# Fitting a nanobody to the helices of MntR

How do you grip a protein surface where acidic side chains sit among greasy ones? Charged groups need partners to compensate for the water they lose, while hydrocarbon needs a snug cover. A helical face of the bacterial transcriptional regulator MntR poses both problems to a 121-residue nanobody.

Target: MQKNAVLTASQEDYLEAIYQISADKMAARAKDIANFLDVKASSVTGALRTLSSFGLVNYAPYDLITLTKEGKAVAEEIVRRHLALQEFLVSVLGVDAKEADEAACKMEHSVPKNIVDRFIQYADYVKRCPKGGITWDSGFGYYCKHGCTQEEGCSHCKDGCTNKD

Starting nanobody: QVQLQESGGGLVQAGGSLRLSCAASGTNFSKREFGWYRQAPGKEREFVAAIFPNGFTIYADSVKGRFTISRDNAKNTVYLQMNSLKPEDTAVYYCAVSLYFRRFGSDFDYWGQGTQVTVSS

Here is the predicted structure of the unmutated complex.
């Protein structure tokens, strides 16, 4: 069984698809995966053989596909990255939710875990400290922190975070 | 079969509060994104709020600060707490669920029947 395999974005998408389909079913079928990813059945078969050789999926009789423990762990990390990146884009950068989802889908494959953790930490800081966090308003590059511009006015500035130590 | 049932609508005076509930069945509740939408007579259905599996929430600008979406995984129920209601909040409110992450679109896969909220001035 191969450990620490470097997966392509496409391979991670396959694991995520199997994970999400399996949430309501005991196993995924190749046609469900193909529909989920909008790819040809032949592409699914090839991807499953490769992922099986990595020890990430079980390719059972009757075209039933399940994740191994290792495959599930990869899929769960990709889901975690997606949700974290989507939250950051919306909450910190003020990105439209639909655009944020699309961007997160692409970013989740390229941003390593330690960097995603920093996105999570900053987004969490912004939620907990209304005075100290920098967020993106509808105006590009502006935020209110007592120094509201005359154009937008100060909607407000409430008591902020005081833990600066 | 995925089923969503809304409840808690009614008539309320402006400035008042209502709490909507959406009971979900036929899906793995804790893994799903849920949303609330509303439709006033003669208008298009519009987004109100959504809640993601990790608890992250998003809101339409028109309701931010007044409405709160939440979920109870033990009861398979999504809530919409609506405070400081205005006459323009009058609409049929729909619960919706997405079975998969929205990779190329924002469509929710299943919708409830809706519950009427009427805010009088």
């Amino acid at each position: 069984m191969q450990k620490n395999a470097v997966l392509t974005a496409s391979q991670e998408d396959y694991l995520e698809a199997i994970y999400q389909i399996s949430a309501d079913k005991m196993a995924a079928r190749a046609k469900d995966i193909a529909n989920f990813l909008d790819v040809k059945a032949s592409s699914v078969t090839g991807a499953l053989r490769t992922l099986s050789s990595f020890g990430l999926v079980n390719y059972a009789p009757y075209d039933l596909i399940t994740l191994t423990k290792e495959g599930k762990a990869v899929a769960e990390e990709i889901v975690r990255r997606h949700l974290a990146l989507q939250e950051f884009l919306v909450s910190v950068l003020g990105v439209d939710a639909k655009e944020a989802d699309e961007a997160a889908c692409k970013m989740e494959h390229s941003v390593p875990k330690n960097i995603v953790d920093r996105f999570i930490q900053y987004a969490d800081y912004v939620k907990r400290c209304p005075k100290g966090g920098i967020t993106w308003d509808s105006g590009f590059g502006y935020y209110c922190k007592h120094g509201c511009t005359q154009e937008e006015g100060c909607s407000h500035c409430k008591d902020g975070c005081t833990n600066k130590d | 079969q995925v089923q969503l049932q809304e409840s808690g609508g009614g008539l309320v005076q402006a400035g008042g509060s209502l709490r909507l509930s959406c009971a979900a069945s036929g899906t793995n509740f804790s893994k799903r994104e849920f949303g609330w939408y509303r439709q006033a007579p003669g208008k298009e259905r519009e987004f109100v709020a959504a809640i993601f599996p990790n608890g992250f929430t998003i809101y339409a600008d028109s309701v931010k600060g007044r409405f709160t979406i939440s979920r109870d995984n033990a009861k398979n129920t999504v809530y919409l707490q609506m405070n400081s209601l205005k006459p323009e909040d009058t609409a049929v409110y729909y619960c919706a669920v997405s079975l998969y992450f929205r990779r190329f679109g924002s469509d929710f896969d299943y919708w409830g029947q809706g519950t009427q909220v009427t805010v009088s001035s």

The structures are computed, and every effect on binding is a judgment from a modelled interface, not a measurement. Numbering runs sequentially along each chain, not by an antibody scheme. Each variant edits the working design, the best nanobody so far, in its binding loops: CDR1, CDR2 and CDR3.

## 1. Positions 28, 52 and 54

Problem: What happens on changing asparagine 28 to arginine in CDR1, with phenylalanine 52 to serine and asparagine 54 to methionine in CDR2?

Solution: The variant is predicted to impair binding severely, leaving no reliable pose. Originally, Asn28 hydrogen-bonds to the target's Ala23 and Asp24, while Phe52 and Asn54 cover its Leu83. Serine cannot replace a ring's broad surface, but any of the edits could be responsible.

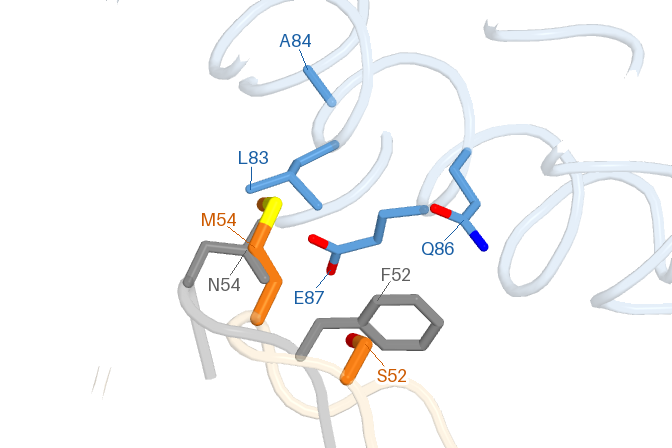
Asparagine 54 to methionine and phenylalanine 52 to serine near Leu83 and Gln86, with old side chains gray, new ones orange and target residues blue. These views use one predicted model apiece and draw its polar contacts as dashes; only those that persist from model to model count as bonds in the text.

## 2. Position 33

Problem: Does it help to reverse a CDR1 charge, changing glutamate 33 to lysine?

Solution: This edit is predicted to improve binding, and Lys33 enters the working design. Neither side chain holds a steady contact here, so contacts do not explain the gain. A positive charge may simply suit this acidic surface better.

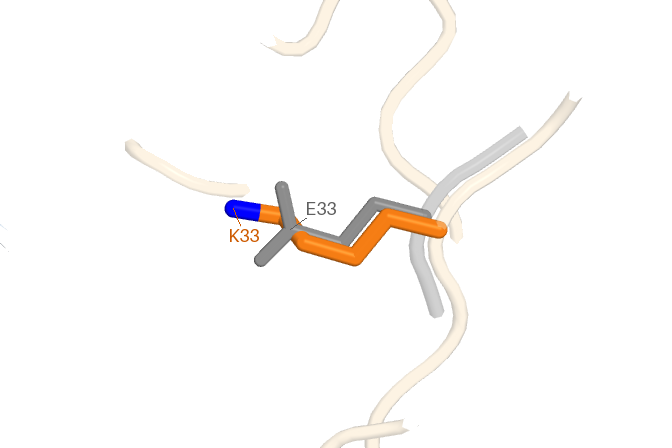
Glutamate 33 to lysine, with no target residue close enough to draw.

## 3. Positions 31, 52 and 100

Problem: Can the loops take lysine 31 to tryptophan, phenylalanine 52 to glutamine and, in CDR3, tyrosine 100 to threonine?

Solution: Together these are predicted to impair binding greatly, and no convincing complex emerges. Lys31 otherwise hydrogen-bonds to the target's Tyr19, and Tyr100 lies against its Gln20, Ile21 and Phe36. Removing rings at both 52 and 100 plausibly costs too much packing.

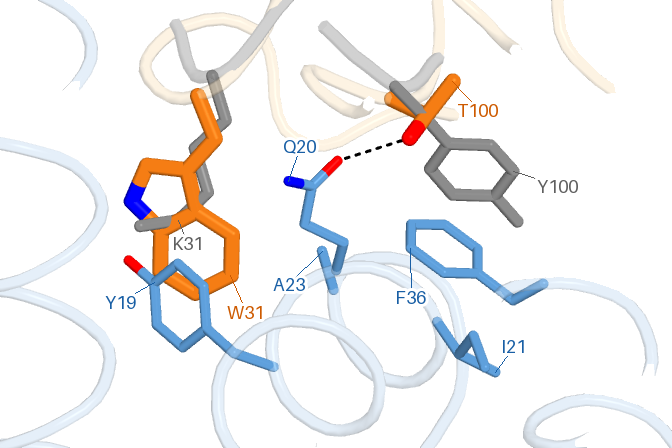
Tyrosine 100 to threonine and lysine 31 to tryptophan, with target Tyr19, Gln20, Ile21 and Phe36.

## 4. Positions 54, 56 and 102

Problem: How about asparagine 54 to leucine and phenylalanine 56 to methionine in CDR2, plus arginine 102 to threonine in CDR3?

Solution: The combination is predicted to impair binding sharply, with no dependable placement. In the working design, Asn54 hydrogen-bonds to the target's Glu87, Phe56 covers its Val90, and Arg102 forms salt bridges with its Asp13, Glu16 and Glu108. Leucine's side chain cannot hydrogen-bond and threonine is uncharged, so those acids may go unpartnered.

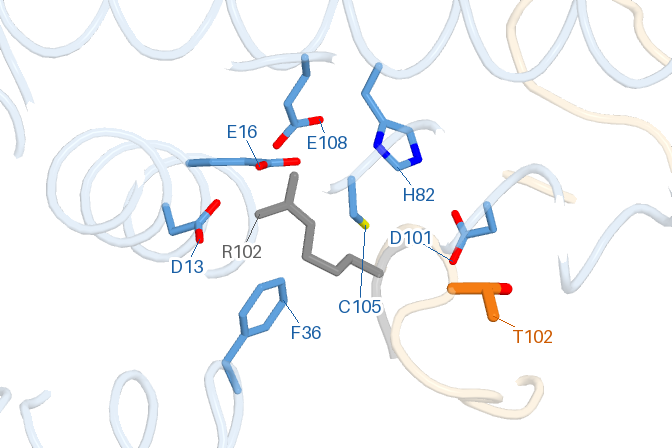
Arginine 102 to threonine, with target Asp13, Glu16, Cys105 and Glu108.

## 5. Positions 31 and 52

Problem: What follows from lysine 31 to arginine and phenylalanine 52 to tyrosine?

Solution: The pair is predicted to improve binding, so both carry forward. Arg31 keeps the hydrogen bond to the target's Tyr19, adds one to its backbone, and packs on Tyr19 and Ala23, despite the like charge of target Lys72 nearby. Tyr52 preserves the ring's packing and gains a hydrogen bond to the target's Gln86. Both extend the old chemistry, though their contributions cannot be separated.

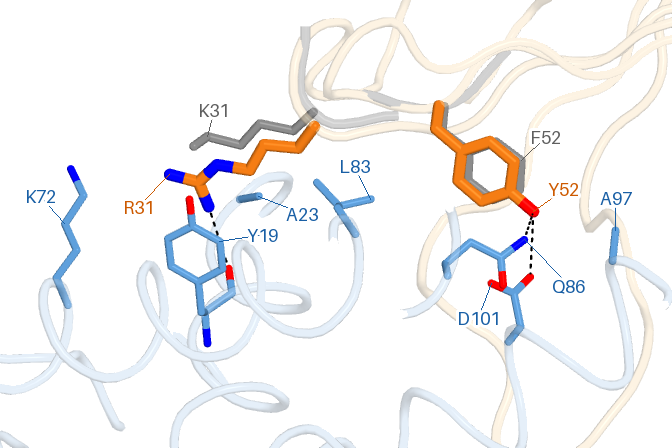
Lysine 31 to arginine and phenylalanine 52 to tyrosine, with target Tyr19, Ala23, Lys72, Leu83 and Gln86.

## 6. Positions 32, 99 and 104

Problem: What of arginine 32 to lysine in CDR1, with leucine 99 to glutamate and phenylalanine 104 to glycine in CDR3?

Solution: Predicted binding is essentially unchanged, and the working design stays. Lys32 retains arginine's salt bridge to the target's Asp24 but drops its hydrogen bonds to Gln20, which the binder's Phe101 backbone now engages. Leu99 only grazes the target, and Glu99, Phe104 and Gly104 make no lasting contact. Gains and losses may cancel.

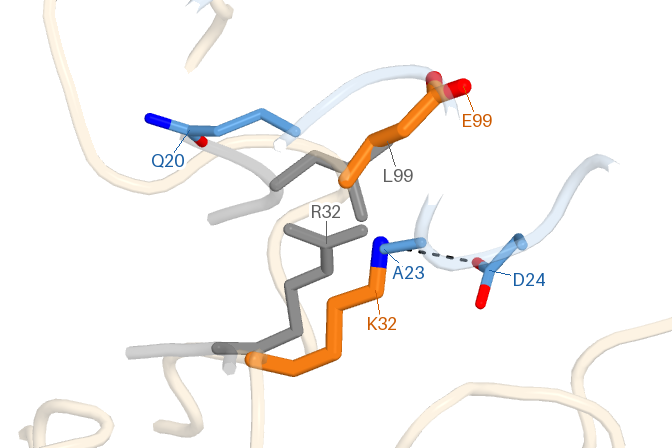
Arginine 32 to lysine and leucine 99 to glutamate, with target Gln20, Ala23 and Asp24.

## 7. Position 52

Problem: Can CDR2 swap a ring for a branched chain, tyrosine 52 to isoleucine?

Solution: This edit alone is predicted to impair binding drastically, leaving no trustworthy pose. Tyr52 rests on the target's Leu83 and Gln86 and hydrogen-bonds to the latter. Since phenylalanine also supports a complex, the broad, flat ring probably matters more than the hydroxyl.

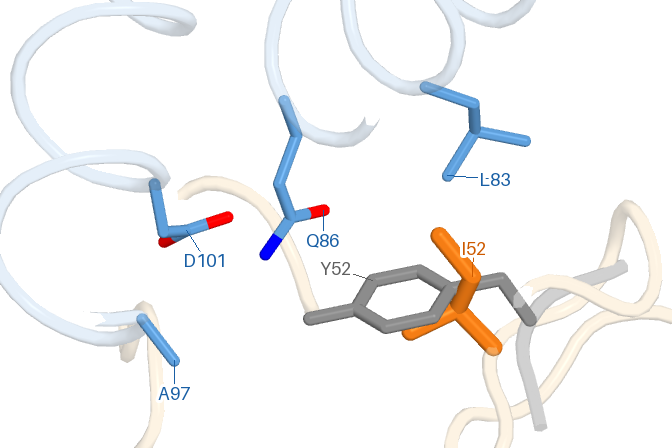
Tyrosine 52 to isoleucine, with target Leu83, Gln86, Ala97 and Asp101.

## 8. Position 26

Problem: Is there room in CDR1 for glycine 26 to aspartate?

Solution: The edit is predicted to impair binding. Gly26 brushes the target's Asp24, whereas Asp26 makes no steady contact. The binder's neighboring Thr27 and Asn28 lose their hydrogen bonds to Asp24, although Asn28 gains one to Ala23. Charge repulsion or lost glycine flexibility could be disturbing the loop.

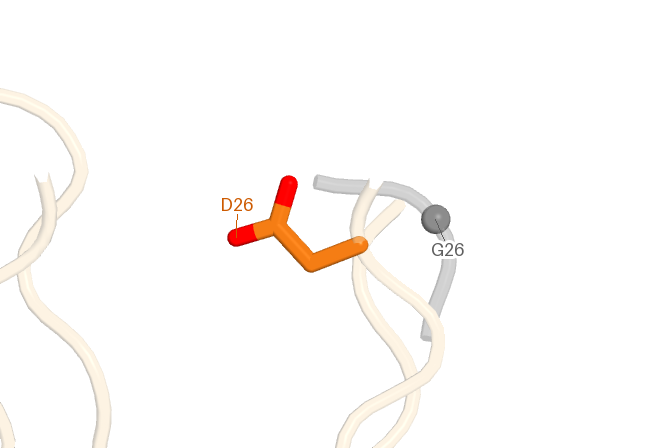
Glycine 26 to aspartate, with the old binder laid onto the new pose and no target residue close enough to draw.

## 9. Positions 31, 33 and 107

Problem: What do arginine 31 to alanine, lysine 33 to asparagine and, in CDR3, aspartate 107 to tryptophan do?

Solution: They are predicted to impair binding heavily, and the pose becomes uncertain. Alanine cannot reproduce Arg31's bonds to the target's Tyr19, and asparagine cannot replace the salt bridge that Lys33 now makes with its Asp101. Asp107 merely skims target Lys98, so the CDR1 losses are likelier culprits, though tryptophan's bulk could contribute.

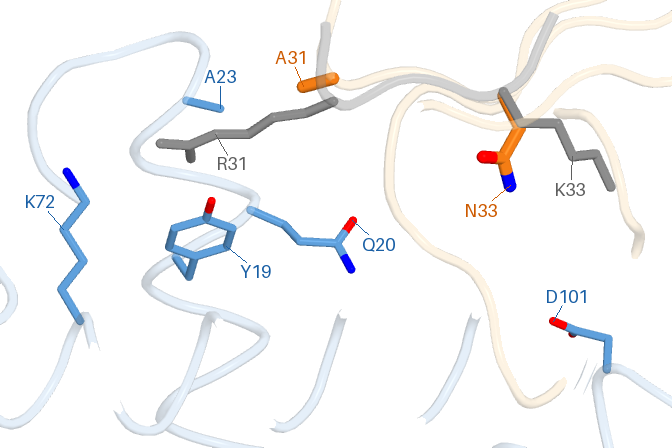
Arginine 31 to alanine and lysine 33 to asparagine, with target Tyr19, Ala23 and Asp101.

## 10. Positions 27 and 101

Problem: How does the nanobody fare with threonine 27 to arginine in CDR1 and phenylalanine 101 to proline in CDR3?

Solution: This variant is predicted to impair binding, and its pose shifts. Arg27 lies against the target's Met26, giving up threonine's hydrogen bond to Asp24. Pro101 touches the target's Gln20 instead of His82 and Leu83, and the binder's Arg32 loses its Gln20 bonds. Proline's rigid backbone may contribute, but neither edit is tested alone.

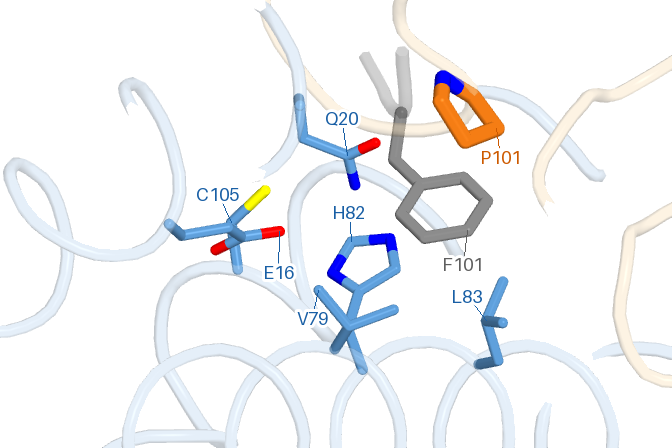
Phenylalanine 101 to proline, with target Gln20, His82 and Leu83.

## 11. Positions 52, 100 and 103

Problem: What comes of tyrosine 52 to histidine, with tyrosine 100 to isoleucine and arginine 103 to valine in CDR3?

Solution: The set is predicted to impair binding markedly, yielding no credible pose. In the working design, Tyr100 meets the target's Phe36 and Arg103 pairs with its Asp13. Histidine's smaller, more polar ring may also cover target Leu83 poorly, but the blame cannot be assigned.

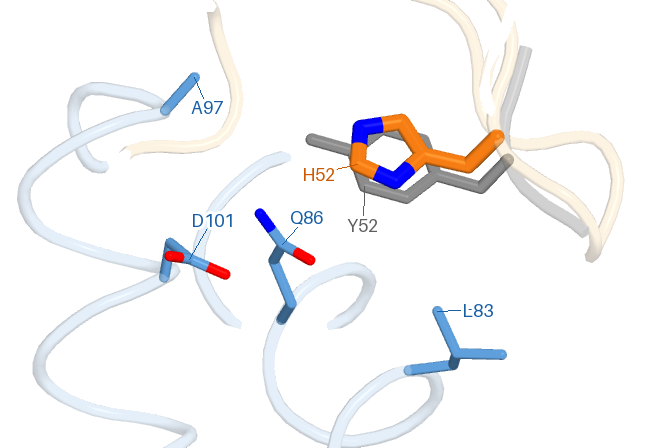
Tyrosine 52 to histidine, with target Leu83 and Gln86.

## 12. Positions 26, 54 and 56

Problem: What if glycine 26 to aspartate comes with asparagine 54 to serine and phenylalanine 56 to leucine?

Solution: These edits are predicted to impair binding profoundly, with no settled pose. Asp26 alone is less damaging, which implicates the CDR2 pair. Their smaller side chains may leave gaps where Asn54 meets the target's Leu83 and Phe56 spans its Glu87, Val90 and Ser91.

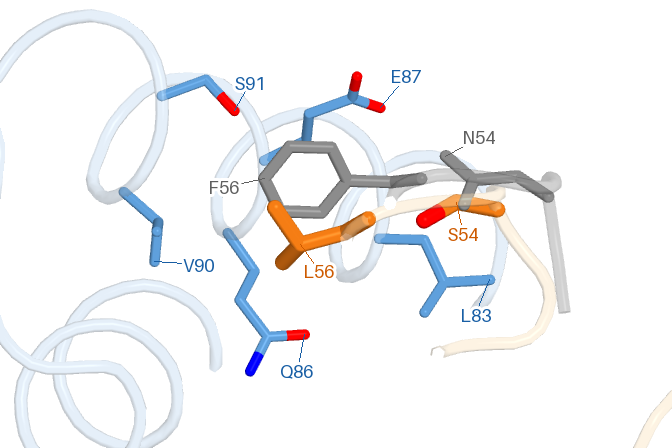
Phenylalanine 56 to leucine and asparagine 54 to serine, with target Leu83, Glu87, Val90 and Ser91.

## 13. Positions 32, 101 and 104

Problem: How do arginine 32 to lysine and phenylalanine 104 to glycine fare alongside phenylalanine 101 to leucine?

Solution: The trio is predicted to improve binding and joins the working design. Lys32 again keeps only the Asp24 salt bridge, and Gly104 stays clear of the target. Leu101 gives up target His82, retains Leu83 and bonds through its backbone to Gln20, while the binder's Arg102 gains packing on Phe36. Comparison with variant 6 suggests that Leu101 helps, or that Glu99 masks a benefit there.

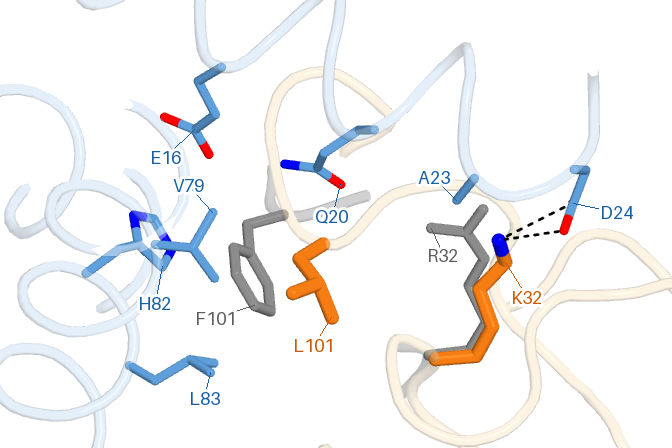
Phenylalanine 101 to leucine and arginine 32 to lysine, with target Gln20, Asp24, His82 and Leu83.

## 14. Positions 27, 100 and 103

Problem: What results from threonine 27 to serine, tyrosine 100 to isoleucine and arginine 103 to serine?

Solution: The variant is predicted to impair binding steeply, although a pose survives. Ser27 loses the hydrogen bond to the target's Asp24. Ile100 keeps target Phe36 but no longer reaches Gln20 or Ile21, and Ser103 abandons arginine's packing on Phe36, scarcely reaching Asp101. Smaller side chains apparently thin the interface in several places.

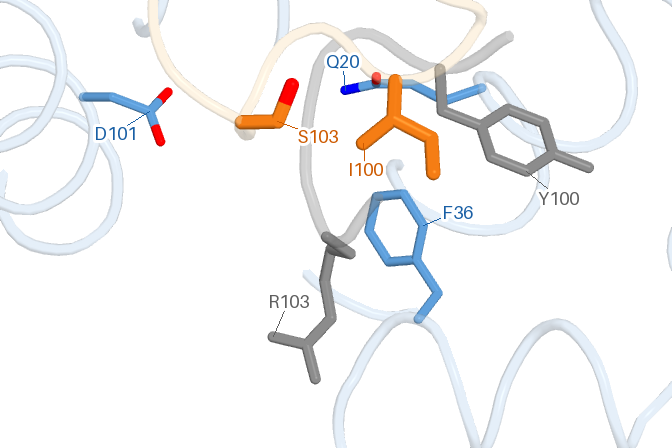
Arginine 103 to serine and tyrosine 100 to isoleucine near target Gln20, Phe36 and Asp101, with the old binder laid onto the new pose.

## 15. Positions 58, 98 and 103

Problem: What happens with isoleucine 58 to leucine in CDR2, plus serine 98 to alanine and arginine 103 to glycine in CDR3?

Solution: Together they are predicted to improve binding, and all are kept. Leu58 packs against the target's Ala97, which isoleucine only grazes. Gly103 trades packing on target Phe36 for a backbone hydrogen bond to Asp101, perhaps helped by glycine's flexibility. Neither residue at 98 makes steady contact, and no edit can take sole credit.

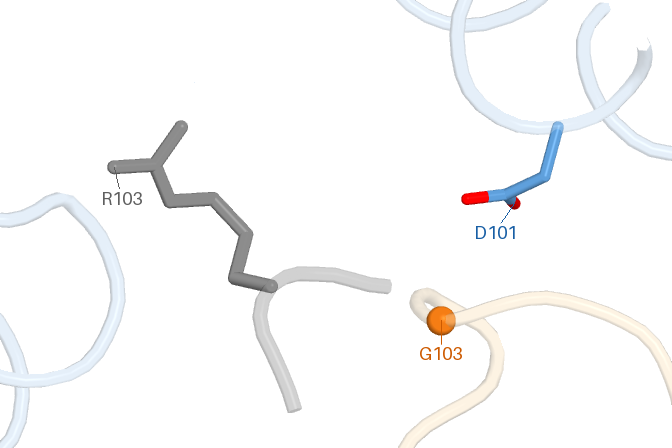
Arginine 103 to glycine near target Asp101, with the old binder laid onto the new pose.

## What MntR wants from a binder

Variant 15 is the best overall, with a confidently modelled interface and far better predicted binding than the start. It carries Arg31, Lys32, Lys33, Tyr52, Leu58, Ala98, Leu101, Gly103 and Gly104.

Final nanobody: QVQLQESGGGLVQAGGSLRLSCAASGTNFSRKKFGWYRQAPGKEREFVAAIYPNGFTLYADSVKGRFTISRDNAKNTVYLQMNSLKPEDTAVYYCAVALYLRGGGSDFDYWGQGTQVTVSS

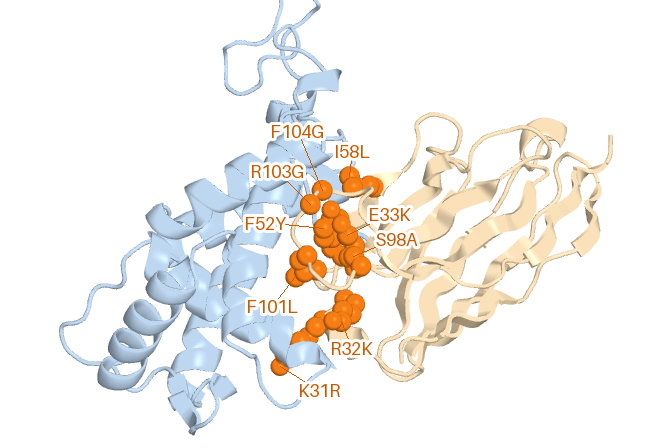
The final complex, with the target pale blue, the binder pale orange and side chains that differ from the start as orange spheres.

The predictions favor partners for the target's acids: the binder's Thr27, Asn28 and Lys32 at Asp24, Arg102 at Asp13 and Glu16, and Asn54 at Glu87. They also favor Arg31 against the target's Tyr19, and lysine over glutamate at binder position 33.

For packing, they favor a six-membered aromatic ring at binder position 52, beside the target's Leu83 and Gln86. With less certainty, because these edits come in groups, they favor Phe56 over the target's Val90, Tyr100 over its Ile21 and Phe36, leucines at 58 and 101, and glycines at 103 and 104.

The clearest things to avoid are isoleucine at 52 and aspartate at 26, each predicted to impair binding alone. Combinations that remove the rings at 56 or 100, or the positive charges at 31, 33 or 102, also fare poorly in the predictions.